# Mutating a nanobody against a winged helix-turn-helix protein

The target is a winged helix-turn-helix domain-containing protein from Fusobacteriota.

Target sequence: MRYTEEIIGQSAGKVWNVLSEKGELNLAALIKETSLKKEDILLAIGWLTKENKMESFKKGRGVSFKLK

Starting nanobody, numbered sequentially along the chain: QVQLVESGGGSVQAGGSLRLSCAASGNISKLVTMGWFRQGPGKEREGVASIFKKDGSTYYTDSVKGRFTISQDNAKNTIYLQMNSLKPEDTAMYFCAGSKKYLPFGFRPKDEFYWGRGTQVTVSS

Predicted complex (target, then binder):
Amino acid sequence: MRYTEEIIGQSAGKVWNVLSEKGELNLAALIKETSLKKEDILLAIGWLTKENKMESFKKGRGVSFKLK
Amino acid sequence: QVQLVESGGGSVQAGGSLRLSCAASGNISKLVTMGWFRQGPGKEREGVASIFKKDGSTYYTDSVKGRFTISQDNAKNTIYLQMNSLKPEDTAMYFCAGSKKYLPFGFRPKDEFYWGRGTQVTVSS
């Protein structure tokens, strides 16, 4: 199955690592920096949010993400 | 740059316990995750347990869940692996590893690590 815990966890790792290096990013920047599909990034955000490692916030008209 | 020094390996009968330690020194501010690999006779190196230094979140491979416990003492830059209820199949060279990346689903051999020299654990039946 495509959306196993292992796959989502790997995507969560990639998103965390990019945010650690780059600071806050929006979804488009996350796609660019991680080379992940949008769907994988959204699942990774869910994983990181559930683990209390990341937060989202409104910036301008869009949503950005940063590490806690 | 980063040095990892393991201790605590040895020989024990099945059912016994051992506690491994790994002290990190050098440019350790870059370490995000630390943990353990092992490699048994004729087997591929496998991730065993890892800990995310910032908040203590842990991962264990299925074969050690409930028997092994990873912990950390950040003041000493040291991690520990408490190994209980040891089995002959746990016999392996155990390597401390450190990563600059968050690895929430465990350590994989293809990921990039700083490595210790390893410590032998032998479990006799």

All structures and binding effects described here are computed, not measured.

## Design 1: methionine in place of Asp55

The mutation removes a negative charge from the binder's CDR2 loop. Asp55 has no assignable contacts, since the starting nanobody cannot be placed reliably on the target. The design scores below the start, which remains the baseline. Its placement is also uncertain, so contacts offer no explanation.

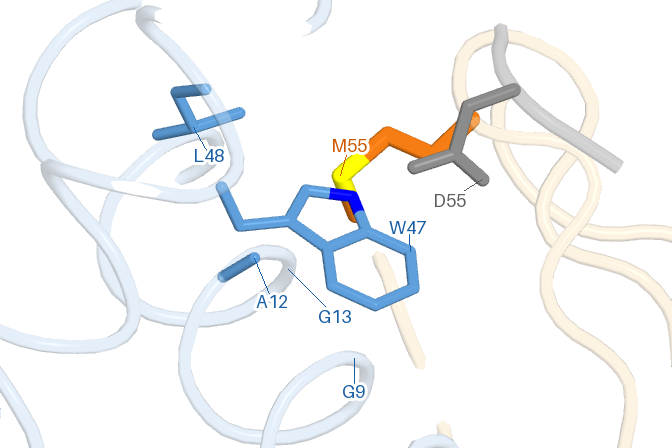
Methionine (orange) in place of Asp55 (gray), with the old binder overlaid on the new pose and target residues Gly9, Ala12, Gly13, Trp47 and Leu48 in blue. Dashes in these pictures mark polar contacts in a single prediction; the text follows the consensus of the predictions, so the two can differ.

## Design 2: glutamine in place of Tyr102

An aromatic residue in the binder's CDR3, its partners still unknown, becomes a flexible amide. This is predicted to impair binding. No dependable binding mode emerges to show why.

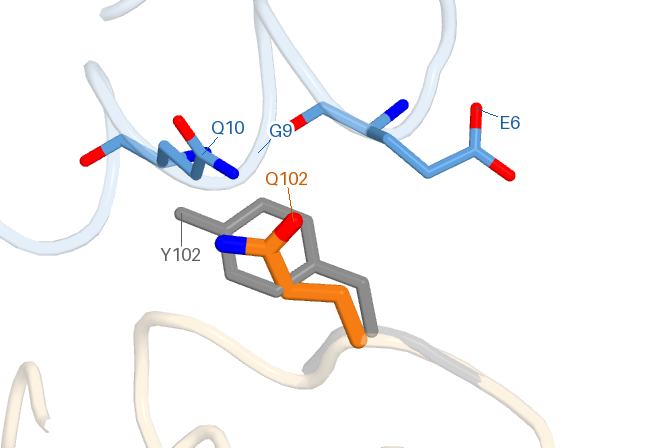
Glutamine in place of Tyr102, overlaid in the new pose near target Glu6, Gly9 and Gln10.

## Design 3: threonine in place of Tyr102

The same tyrosine gives way to a short, branched side chain that also carries a hydroxyl. The design is predicted to bind worse than the baseline. Its position remains unresolved, but a hydroxyl alone apparently cannot stand in for tyrosine.

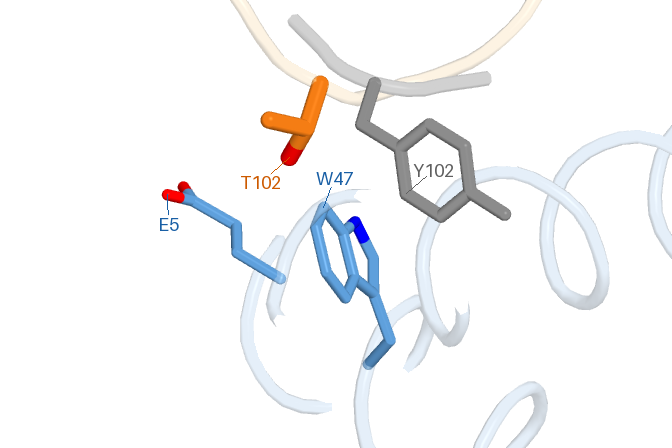
Threonine in place of Tyr102, overlaid in the new pose near target Glu5 and Trp47.

## Design 4: asparagine in place of Phe105

A hydrophobic CDR3 ring with no established contacts becomes a small polar amide. The modelled interface improves, and this design becomes the baseline. The nanobody now has a defined position, with Asn105 hydrogen bonding to the backbone of target Glu5 and resting against Gly9. A polar side chain probably suits this acidic stretch of helix better.

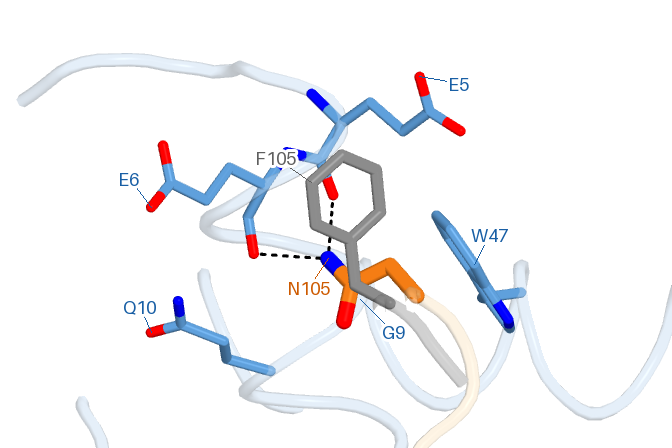
Asparagine in place of Phe105, with target Glu5, Glu6, Gly9, Gln10 and Trp47.

## Design 5: threonine in place of Ser57

Ser57, in CDR2, hydrogen bonds to target Lys53, and threonine adds a methyl group beside its hydroxyl. The mutation is predicted to boost binding and is carried forward. The Lys53 bond persists, while binder Asn105 loses its bond to target Glu5. These contacts do not explain the gain, though threonine's branching may steady the loop.

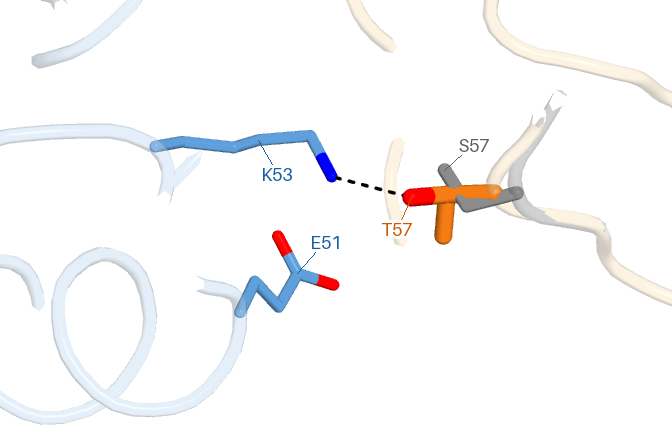
Threonine in place of Ser57, with target Glu51 and Lys53.

## Design 6: threonine in place of Ser99

Ser99, in CDR3, makes no consistent contact with the target. The design scores above the baseline and replaces it. Thr99 has no lasting target contact either, so the benefit may be indirect, perhaps through the shape of the loop.

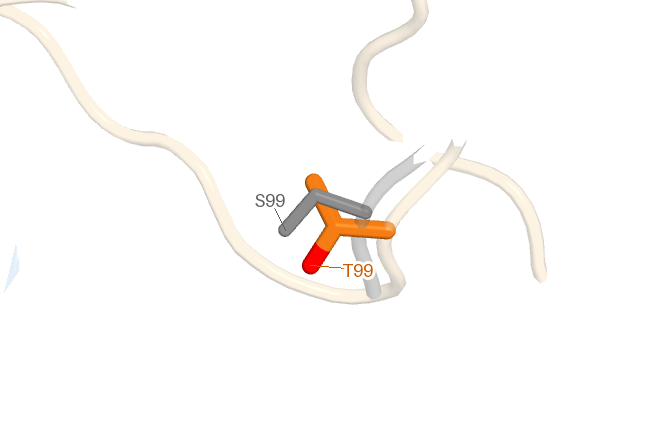
Threonine in place of Ser99, with no target residue near enough to draw.

## Design 7: leucine in place of Met34

This mutation exchanges hydrophobic side chains at a CDR1 position with no regular target partner. Predicted binding is essentially unchanged, and the baseline keeps methionine. Leucine finds no partner either, consistent with a conservative swap outside the interface.

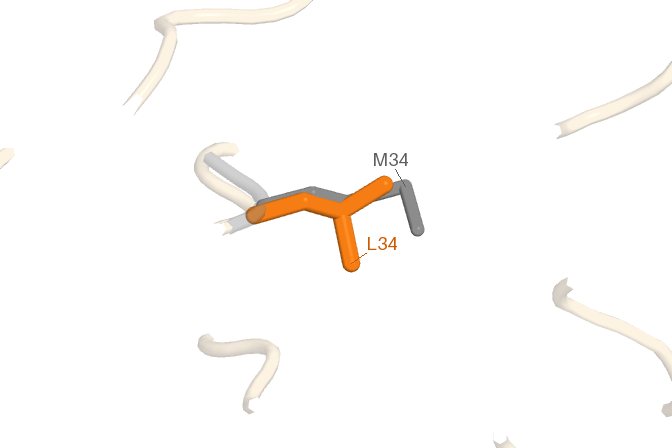
Leucine in place of Met34, with no target residue near enough to draw.

## Design 8: valine in place of Tyr102

In the current baseline, binder Tyr102 nestles against target Trp16, Leu48, Glu51 and Lys53. It also hydrogen bonds to Glu51 and, through its backbone, to target Asn17. With valine, the modelled interface deteriorates sharply. The nanobody no longer docks convincingly, probably because valine is too short to cover the ring's surface.

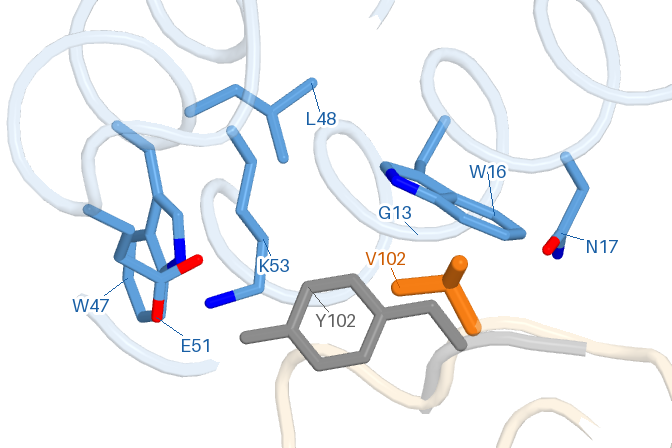
Valine in place of Tyr102, overlaid on the earlier pose with target Trp16, Asn17, Leu48, Glu51 and Lys53.

## Design 9: phenylalanine in place of Tyr102

This mutation keeps the ring and removes the hydroxyl that bonds to target Glu51. It is predicted to diminish binding, so tyrosine stays. Phe102 retains the contacts with target Trp16, Leu48, Lys53 and Asn17 but loses Glu51, and binder Pro104 slips off target Ala12. The ring seems to supply most of the packing, with the hydroxyl adding a polar anchor.

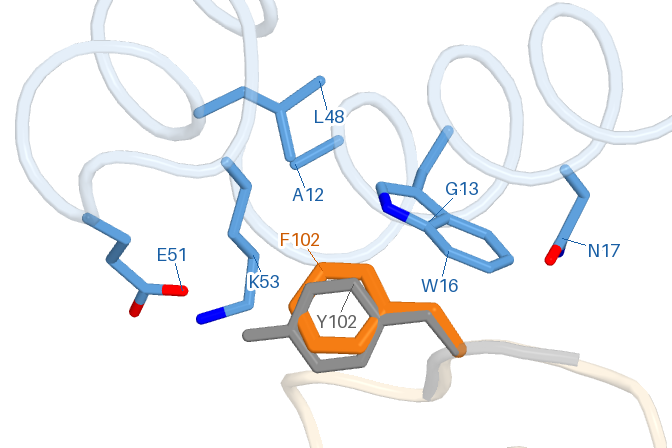
Phenylalanine in place of Tyr102, with target Ala12, Trp16, Asn17, Leu48, Glu51 and Lys53.

## Design 10: serine in place of Tyr102

Serine offers a hydroxyl without the ring that lies against target Trp16 and Leu48. The design scores far below the baseline. It has no reliable placement, and together with the other substitutions here it suggests that the site favors a ring that both packs and holds a hydroxyl within reach of target Glu51.

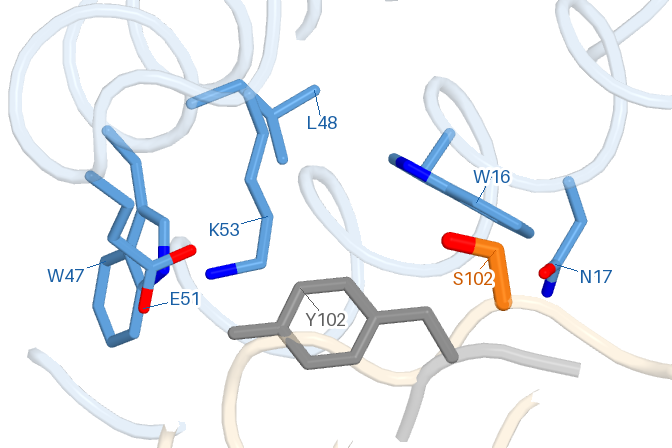
Serine in place of Tyr102, overlaid on the earlier pose with target Trp16, Leu48, Glu51 and Lys53.

## Design 11: proline in place of Lys101

Lys101, in CDR3, leans against target Asn17. The proline design is predicted to bind much worse, and its contacts cannot be assigned with confidence. Proline restricts the backbone and lacks an amide hydrogen, so it may distort the loop next to binder Tyr102.

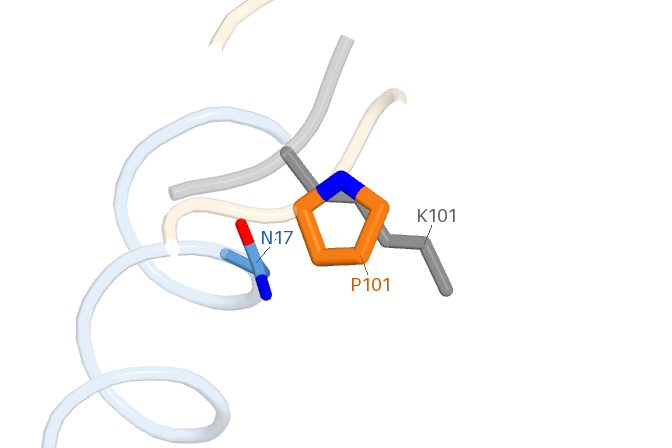
Proline in place of Lys101, with target Asn17.

## Design 12: glycine in place of Pro104

Pro104, in CDR3, fits against target Gly9, Ala12, Gly13 and Trp47. Removing its ring is predicted to impair binding severely. Gly104 only grazes target Gly9 and Gly13. Binder Tyr102 trades its packing against target Glu51 for Gly13, and binder Asn105 loses a hydrogen bond to the backbone of target Gln10. Proline likely fills the shallow space over these small helix residues while stiffening the loop.

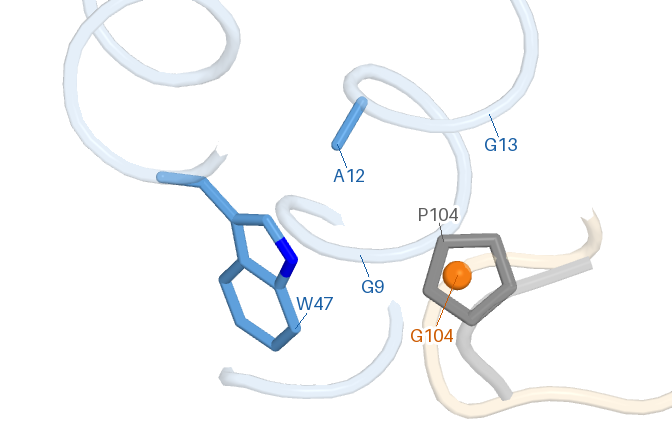
Glycine in place of Pro104, with target Gly9, Ala12, Gly13 and Trp47.

## Design 13: arginine in place of Asp55

Binder Asp55 now forms a salt bridge with target Lys53, and arginine reverses its charge. The modelled interface deteriorates greatly, leaving no trustworthy binding mode. Attraction has probably become repulsion, and a preference for negative charge would also fit the earlier result with neutral methionine.

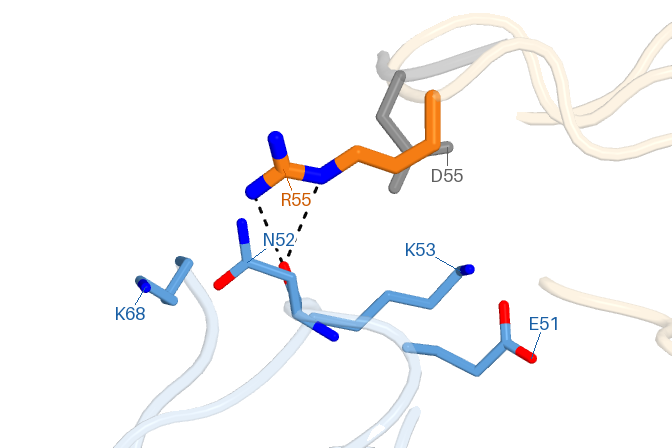
Arginine in place of Asp55, with target Glu51, Asn52, Lys53 and Lys68.

## Design 14: arginine in place of Asn105

Binder Asn105 touches target Glu6 and Gly9 and hydrogen bonds to the backbone of Gln10. The longer, positive arginine is predicted to improve binding and joins the baseline. Arg105 packs against target Glu5, Glu6, Gly9 and Trp47 and forms salt bridges with both glutamates, while binder Arg108 gains its own bridge to Glu6. Complementary charge is the likely reason, since neither phenylalanine nor asparagine supplies it.

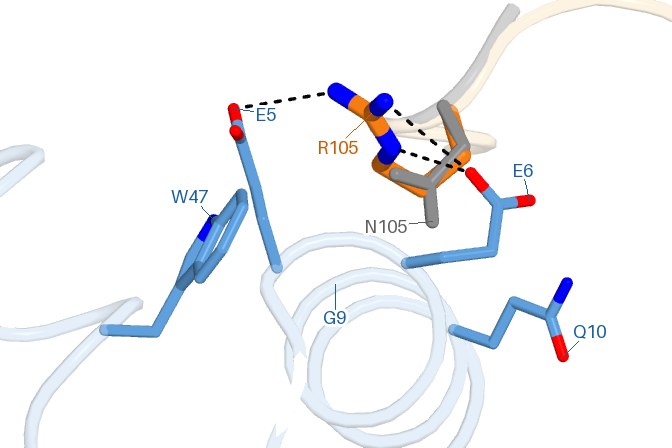
Arginine in place of Asn105, with target Glu5, Glu6, Gly9, Gln10 and Trp47.

## Design 15: serine in place of Thr57

Binder Thr57 hydrogen bonds to target Lys53, and this mutation restores the starting residue. The design scores far below the baseline, so threonine stays. Serine keeps the bond, although binder Pro104 loses contact with target Ala12. That small difference hardly explains so large a drop, but both comparisons at this position suggest that the methyl group helps position the binder.

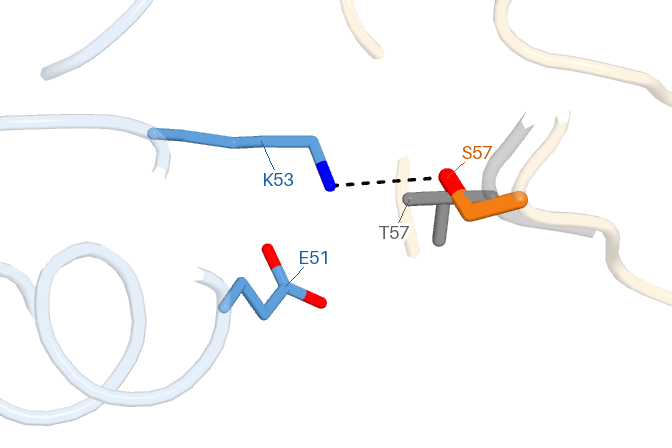
Serine in place of Thr57, with target Glu51 and Lys53.

## Design 16: leucine in place of Pro104

Binder Pro104 sits against target Ala12, Gly13 and Trp47, and leucine is larger and more flexible. The mutation is predicted to diminish binding greatly and is not kept. The nanobody loses its well-defined position. Since glycine also fares badly, proline's compact shape and constrained backbone probably matter more than hydrophobicity alone.

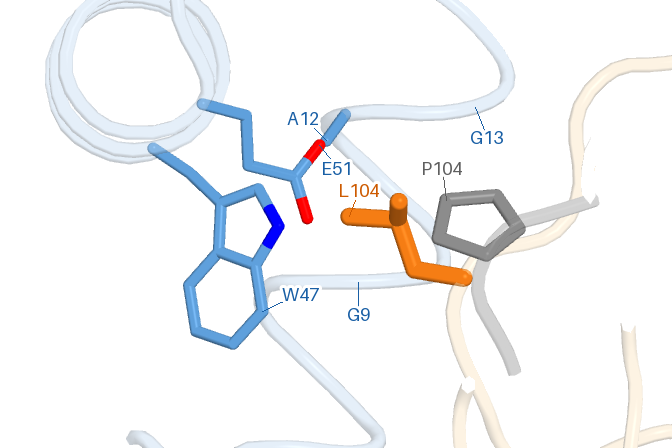
Leucine in place of Pro104, with target Gly9, Ala12, Gly13, Trp47 and Glu51.

## What this target wants from a binder

Design 14 is the best overall and is predicted to bind far better than the start, with a confidently modelled interface. It carries threonine in place of Ser57, threonine in place of Ser99 and arginine in place of Phe105.

Final sequence: QVQLVESGGGSVQAGGSLRLSCAASGNISKLVTMGWFRQGPGKEREGVASIFKKDGTTYYTDSVKGRFTISQDNAKNTIYLQMNSLKPEDTAMYFCAGTKKYLPRGFRPKDEFYWGRGTQVTVSS

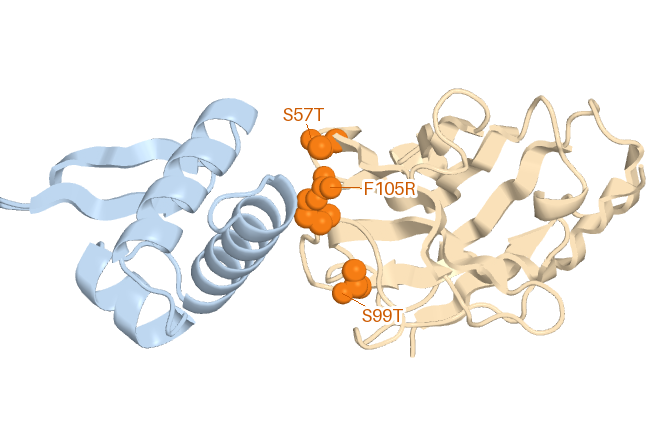
The final complex, with the target pale blue, the binder pale orange and the side chains that differ from the start as orange spheres.

In CDR3, the predictions favor tyrosine at 102, packing against target Trp16, Leu48 and Lys53 and hydrogen bonding to Glu51. They favor proline at 104, over target Ala12, Gly13 and Trp47. The target's acidic Glu5 and Glu6 are best met by long, positive side chains, here binder Arg105 and Arg108.

In CDR2, they favor a negative charge at 55 and threonine at 57, both engaging target Lys53. Binder Val32 and Phe52 also touch target Trp16, and binder Lys54 bonds to the backbone of target Lys68, but these three positions are untested. Threonine is preferred at binder position 99 despite having no lasting target contact.

The predictions argue against removing the ring or hydroxyl of binder Tyr102, making Pro104 smaller or bulkier, putting proline at 101, neutralizing or reversing the charge at 55, and trimming Thr57 back to serine.